# Side-chain review of an antibody Fv against an unannotated bacterial protein

The Fv covers a surface made of a methionine-bearing loop, the tyrosine-bearing helix that follows it, an acidic turn flanked by aromatic residues, and the end of a later helix. The target is a small, unannotated bacterial protein, possibly one domain of a larger one. All structures and binding outcomes here are predictions, with no experimental measurements behind them.

Target sequence: MKVVIDKERCMMAGECCYNHPWLFAFGEDDYPEVLVSELTTEQQRKEARQSIQVCPSGAISIIE

Starting Fv: VH: EVQLQQPGPVLVKPGASVRMSCKASGYTFTDYLMNWVKQSHGKSLEWIGIIGIKKGNTKYNQKFKGKATLTVDTSSSTAYMELNSLTSEDSAVYYCTRFAKRDGIARVIDYWGQGTSVTVSS VL: DVVLTQTPLSLPVNIGDQASISCKSTKSLSSGGYVVFFDWYLQKPGQSPQLLIYLVSKRFSGVPDRFSGSGSGTDFTLKISRVEAEDLGVYYCFQVWEGFTFGSGTKLEIK

In silico complex, binder last:
Amino acid sequence: MKVVIDKERCMMAGECCYNHPWLFAFGEDDYPEVLVSELTTEQQRKEARQSIQVCPSGAISIIE
Amino acid sequence: EVQLQQPGPVLVKPGASVRMSCKASGYTFTDYLMNWVKQSHGKSLEWIGIIGIKKGNTKYNQKFKGKATLTVDTSSSTAYMELNSLTSEDSAVYYCTRFAKRDGIARVIDYWGQGTSVTVSS
Amino acid sequence: DVVLTQTPLSLPVNIGDQASISCKSTKSLSSGGYVVFFDWYLQKPGQSPQLLIYLVSKRFSGVPDRFSGSGSGTDFTLKISRVEAEDLGVYYCFQVWEGFTFGSGTKLEIK
Repeated sequence: MKVVIDKERCMMAGECCYNHPWLFAFGEDDYPEVLVSELTTEQQRKEARQSIQVCPSGAISIIE
Repeated sequence: EVQLQQPGPVLVKPGASVRMSCKASGYTFTDYLMNWVKQSHGKSLEWIGIIGIKKGNTKYNQKFKGKATLTVDTSSSTAYMELNSLTSEDSAVYYCTRFAKRDGIARVIDYWGQGTSVTVSS
Repeated sequence: DVVLTQTPLSLPVNIGDQASISCKSTKSLSSGGYVVFFDWYLQKPGQSPQLLIYLVSKRFSGVPDRFSGSGSGTDFTLKISRVEAEDLGVYYCFQVWEGFTFGSGTKLEIK
């Protein structure tokens, strides 16, 4: 499982970075970047699925 | 001291373009983002867009796509906004605003320029 | 888009009064376990806006403790426990949750 950021939808405000700092941080281009390349535990997967709701623009998605 | 310096009032003709500056001082320009905000007739505030200083990445309010263009010049610590095809509805005060991290990584508008008043003669 | 509607539009007060300003959104701003990005600004006469409260309830540096913010979902409130002359001006709420938007404004003025 991987988390993906759609930079075309992202507003750069950082709601994901603030609410899920273990998974997201601002990168050098001022967009959030995903800190964990592979989600390997059930707890990580559960929290990653919850993170979709933190971005109302729909910029966060999951690739299974 | 954080300062965002904007030019004074401008009078422009309908159909023309205007480019206004926002010169930043008192902080490291490349560490922050810049928003632009329109204030119509001293009341209504509308967010126009944001520009990331490091790479020049922009996001616009849909209402201002095609109307406003945001750029930066990092060598002079200056942000710019250009408004094209001006009409009387574009007459307003335009602010540049700094978008800064607070309490870790929450971004908030913490400082505002004094605003540039644009009057489109009709 | 989210529309933020403030009430009242004008709030006449005497110095020393308590004041309360409401901001209501057309959509629920997520507050169920997530920190809501919701701010308050004051624009004093002849000045640009200035930040008062961010993250619903946190006072910005230098803002007196007579200012407090609260709310969740669709309803947010700014309170001033004892109004001073320097508090006069127009107050705006602001949200970044969905398409950066400002409230309609509330003018705090002397009776």

Numbering runs sequentially along each chain and follows no antibody scheme. Fv residues are marked heavy-chain or light-chain, and unmarked residues belong to the target. Each variant is compared with the parent, the best design up to that point.

Variant 1. Light-chain W97Y replaces a CDR-L3 tryptophan that rests against V54 and P56. The substitution is predicted to be neutral, and the parent stays. Tyrosine keeps only the P56 contact, which suggests that reaching V54 from here adds little.

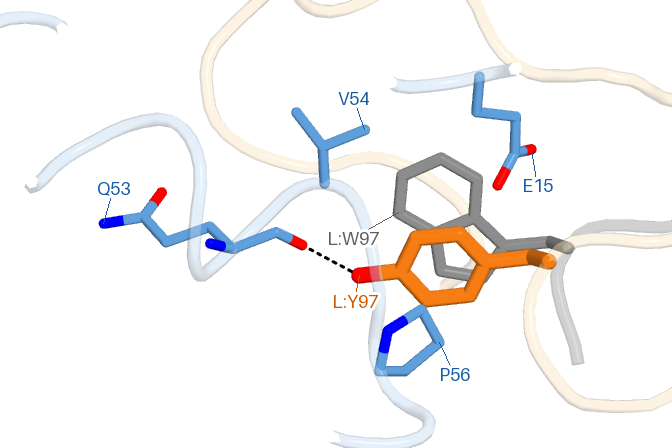
Light-chain W97Y near E15, V54 and P56, with the old side chain gray, the new one orange and target residues blue. Only one of the repeated predictions is pictured each time, with dashes for its possible hydrogen bonds; the discussion ignores those that don't recur across predictions.

Variant 2. Light-chain W97H puts a smaller, polar ring in place of the same tryptophan beside V54 and P56. This variant is predicted to bind more tightly and becomes the parent. Histidine retains P56 and both contacts and hydrogen-bonds to E15, while light-chain Y34 shifts its backbone partner from Q50 to Q53. The bond to the E15 carboxylate, which neither larger ring makes, probably explains the gain.

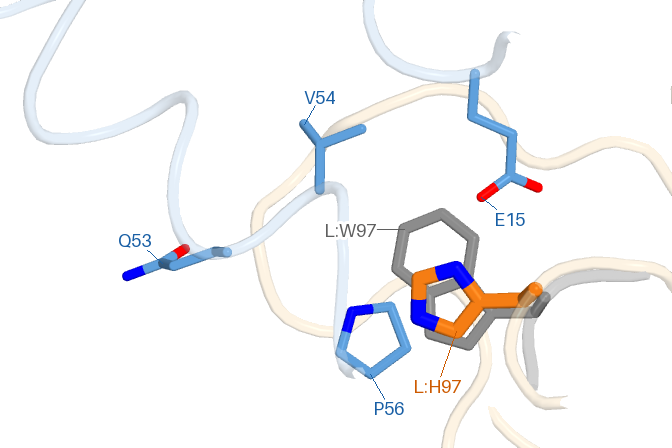
Light-chain W97H with E15, Q53, V54 and P56.

Variant 3. Heavy-chain K54R exchanges a CDR-H2 lysine that forms a salt bridge with E28. Predicted binding is about the same, so the lysine is kept. Arginine only grazes E28 and D30. A nearby positive charge may be enough, or this bridge may contribute little.

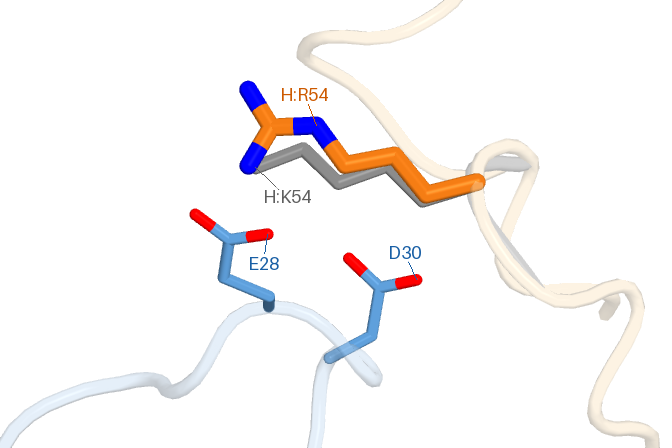
Heavy-chain K54R beside E28 and D30.

Variant 4. Heavy-chain D103E lengthens a CDR-H3 aspartate that brushes Y18. Light-chain F37A truncates a CDR-L1 ring lying over A13, G14, E15 and Y18. The pair is predicted to be damaging and is dropped. Glutamate finds no steady partner, and alanine hardly reaches E15. Losing the ring's broad cover is the likelier cause, though neither substitution is tested alone.

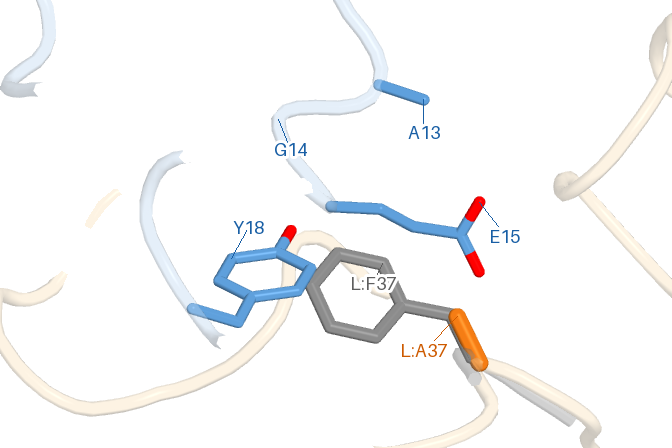
Light-chain F37A with A13, G14, E15 and Y18.

Variant 5. Light-chain V35T adds polarity to a CDR-L1 residue that contacts Y18 and hydrogen-bonds through its backbone to N19. The change is predicted to be tolerated, without displacing the parent. Threonine preserves both interactions, presumably because it has valine's branched shape and the bond needs only the main chain.

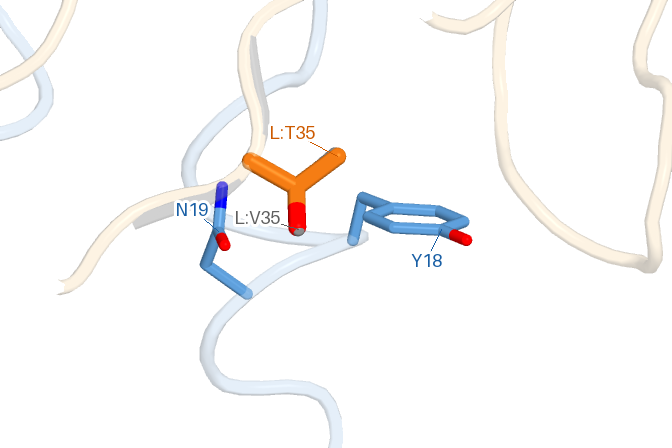
Light-chain V35T beside Y18 and N19.

Variant 6. Light-chain Y34R replaces a CDR-L1 tyrosine that lies against N19, Q53 and V54 and bonds to the Q53 backbone. Light-chain F100G removes a CDR-L3 ring touching A13. The variant is predicted to bind far more weakly and is discarded. No reliable bound arrangement emerges, so there are no new contacts to interpret. Removing both aromatic rings may leave the light chain poorly anchored.

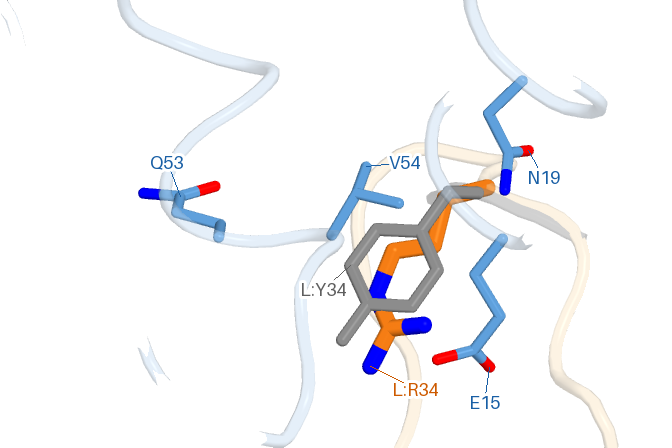
Light-chain Y34R with E15, N19, Q53 and V54.

Variant 7. Light-chain V36T alters a CDR-L1 valine in contact with E15. The predicted effect is negative, and valine stays. Threonine makes no lasting target contact, and neighbouring light-chain residues lose their hold on Q53 and A13. The hydroxyl may unsettle the loop.

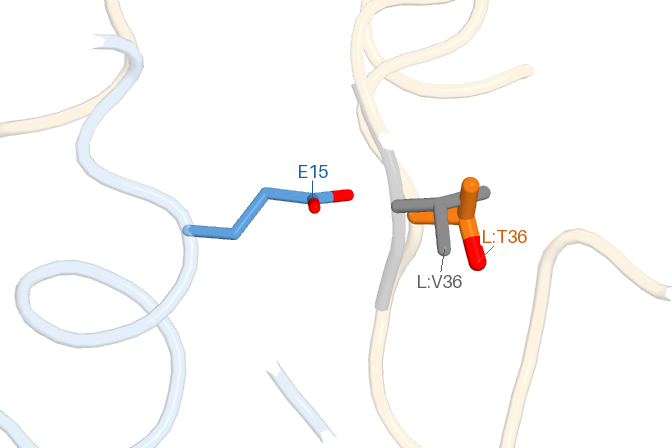
Light-chain V36T near E15.

Variant 8. Light-chain L55M swaps a CDR-L2 leucine that sits against Y18. Binding is predicted to weaken, leaving the parent in place. Methionine still touches Y18, so the local contacts do not explain the loss. A flexible chain may support the ring less firmly than branched leucine.

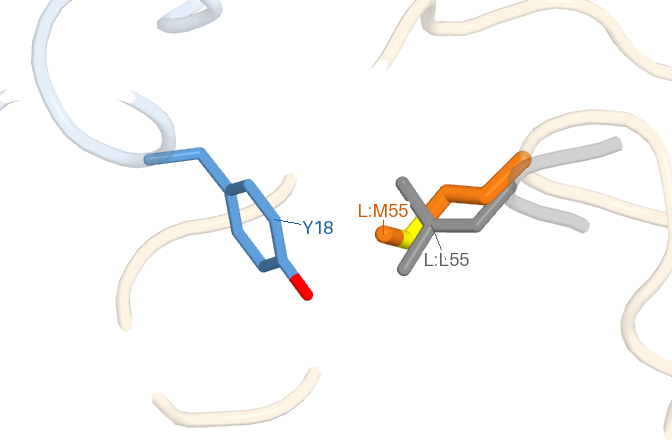
Light-chain L55M beside Y18.

Variant 9. Light-chain V96T changes a CDR-L3 valine resting on A13. It is predicted to be beneficial and is carried forward. Threonine only skims A13 and E15, while light-chain Y34 leaves Q53, touches H20 and hydrogen-bonds to Q50. A hydroxyl may suit the neighbourhood of E15, but the contacts give no clear explanation.

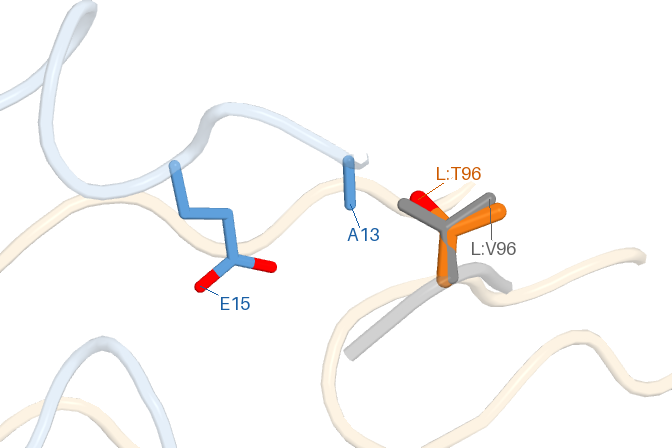
Light-chain V96T with A13 and E15.

Variant 10. Light-chain Y34H shortens the tyrosine that now spans N19, H20, Q50 and V54 and bonds to Q50. The substitution is predicted to be deleterious and is not retained. Histidine keeps much of the packing, adds Q53 and bonds to H20, but loses Q50. Tyrosine's larger ring and longer reach seem better suited to this gap between helices.

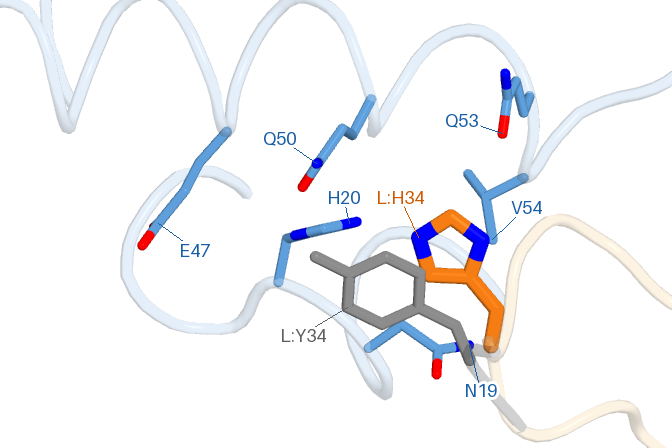
Light-chain Y34H among N19, H20, Q50, Q53 and V54.

Variant 11. Heavy-chain L33Y enlarges a CDR-H1 leucine touching M12 and D30, while heavy-chain K101V shortens a CDR-H3 lysine lying on F26. Together they are predicted to be severely damaging, and the parent stands. Tyrosine adds F26 and a bond to the D30 backbone, whereas valine has no steady contact. Heavy-chain R107 loses its D30 salt bridge and its bonds to the M12 and D30 backbones. The tyrosine may crowd out that arginine, though losing lysine's charge near an acidic turn could also matter.

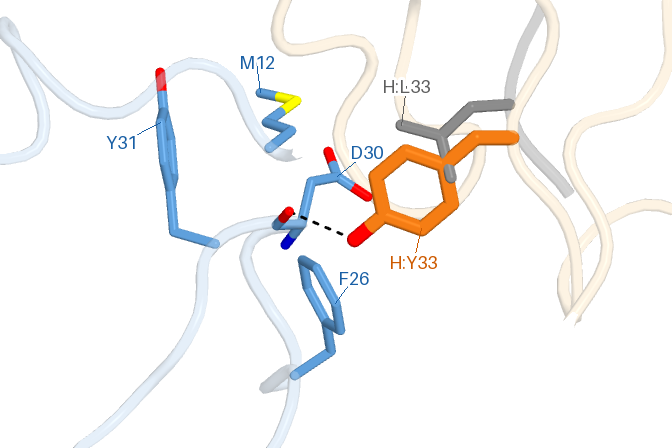
Heavy-chain L33Y with M12, F26, D30 and Y31.

Variant 12. Light-chain G32R replaces a CDR-L1 glycine whose backbone bonds to Q53. Light-chain Y34R accompanies it, removing the ring from N19, H20, Q50 and V54. The predicted effect is strongly negative, so neither is kept. The arginines make only glancing contact, with Q53 and N19 respectively. Long cationic chains appear a poor fit for this largely uncharged patch, although light-chain Y34R is never tested alone.

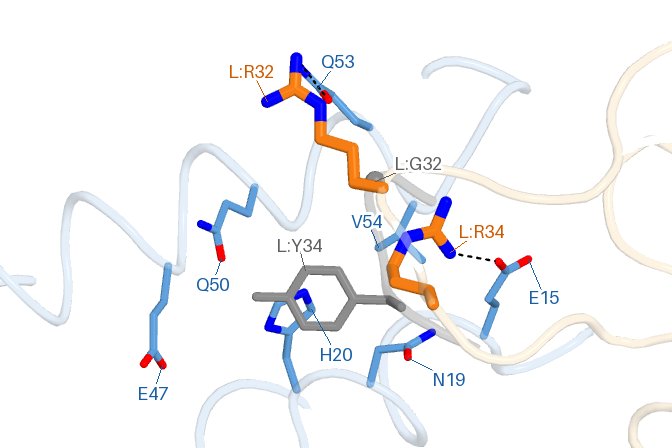
Light-chain G32R and Y34R near N19, H20, Q50, Q53 and V54.

Variant 13. Heavy-chain N57F replaces a CDR-H2 asparagine that bonds to the D29 backbone and touches Y31. This variant is predicted to bind more weakly and is set aside. Phenylalanine contacts both residues but cannot make the hydrogen bond, and the added nonpolar surface apparently fails to compensate.

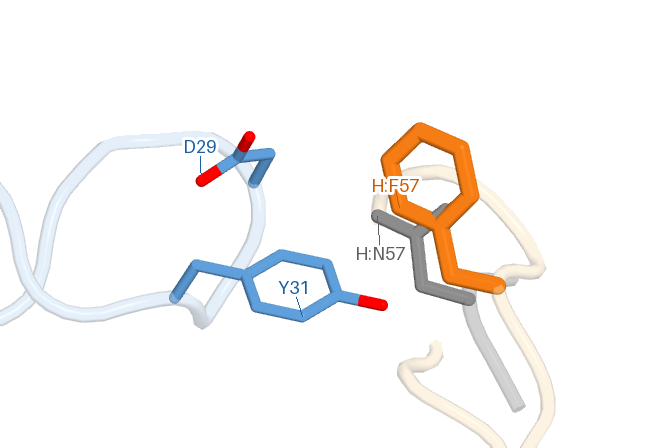
Heavy-chain N57F beside D29 and Y31.

Variant 14. Heavy-chain M34I changes a CDR-H1 residue with no steady target contact, and heavy-chain I105S changes a CDR-H3 isoleucine lying against C17 and Y18. The combination is predicted to be advantageous and becomes the parent. Serine hydrogen-bonds to the backbone of C17 and Y18, while the new isoleucine stays out of the interface. The gain comes despite heavy-chain R107 losing its D30 salt bridge. A small hydroxyl satisfying exposed helix backbone is the plausible reason, but an indirect contribution from heavy-chain M34I cannot be excluded.

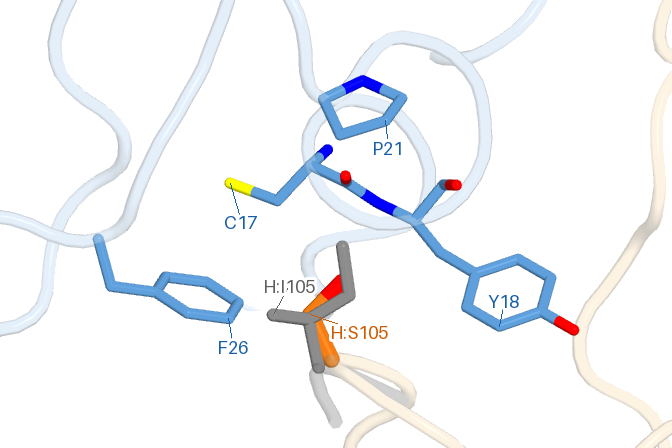
Heavy-chain I105S with C17, Y18, P21 and F26.

Variant 15. Heavy-chain I50T changes a CDR-H2 isoleucine that lightly touches M11 and M12, and light-chain L55P replaces the leucine against Y18. Weaker binding is predicted, and the parent is unchanged. Threonine just grazes M12, proline loses Y18, and heavy-chain D103 loses its hydrogen bond to Y18. The R107 salt bridge from the heavy chain to D30 returns without rescuing the variant. Reduced support for Y18 is a likely cause, although the two substitutions are not separated.

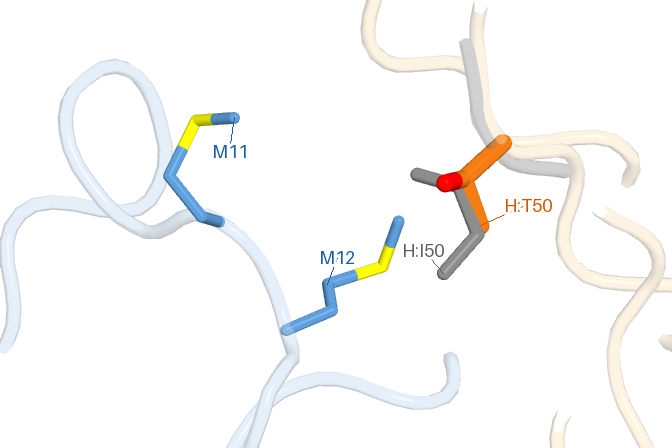
Heavy-chain I50T near M11 and M12.

The best design is variant 14, carrying heavy-chain M34I and I105S with light-chain V96T and W97H. It is predicted to bind far more tightly than the starting Fv, and its modelled interface is moderately confident.

Final Fv: VH: EVQLQQPGPVLVKPGASVRMSCKASGYTFTDYLINWVKQSHGKSLEWIGIIGIKKGNTKYNQKFKGKATLTVDTSSSTAYMELNSLTSEDSAVYYCTRFAKRDGSARVIDYWGQGTSVTVSS VL: DVVLTQTPLSLPVNIGDQASISCKSTKSLSSGGYVVFFDWYLQKPGQSPQLLIYLVSKRFSGVPDRFSGSGSGTDFTLKISRVEAEDLGVYYCFQTHEGFTFGSGTKLEIK

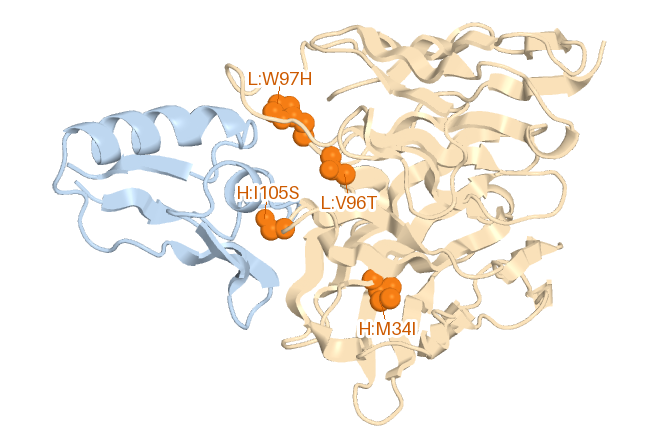
The final complex, with the target pale blue, the Fv pale orange and side chains that differ from the start as orange spheres.

The predictions favor small polar side chains that meet a specific partner: histidine at light-chain 97 for E15, asparagine at heavy-chain 57 for the D29 backbone, and probably serine at heavy-chain 105 for the backbone of C17 and Y18. Threonine is also favored at light-chain 96, for less evident reasons. Around these, they favor tyrosine at light-chain 34, valine at light-chain 36, leucine at light-chain 55 against Y18, and probably phenylalanine at light-chain 37 over A13 through E15.

Heavy-chain K59 and R107 are never varied, but both anchor the modelled interface to target backbone, the former at K7, E8 and C10 and the latter at M12 and D30. Heavy-chain 54 and light-chain 35 accept the conservative substitutions tried. The predictions argue against stripping aromatic rings from light-chain 34, 37 and 100, placing arginines at the CDR-L1 tip, trading a backbone hydrogen bond for nonpolar bulk, or making changes that pull heavy-chain R107 away from its backbone partners.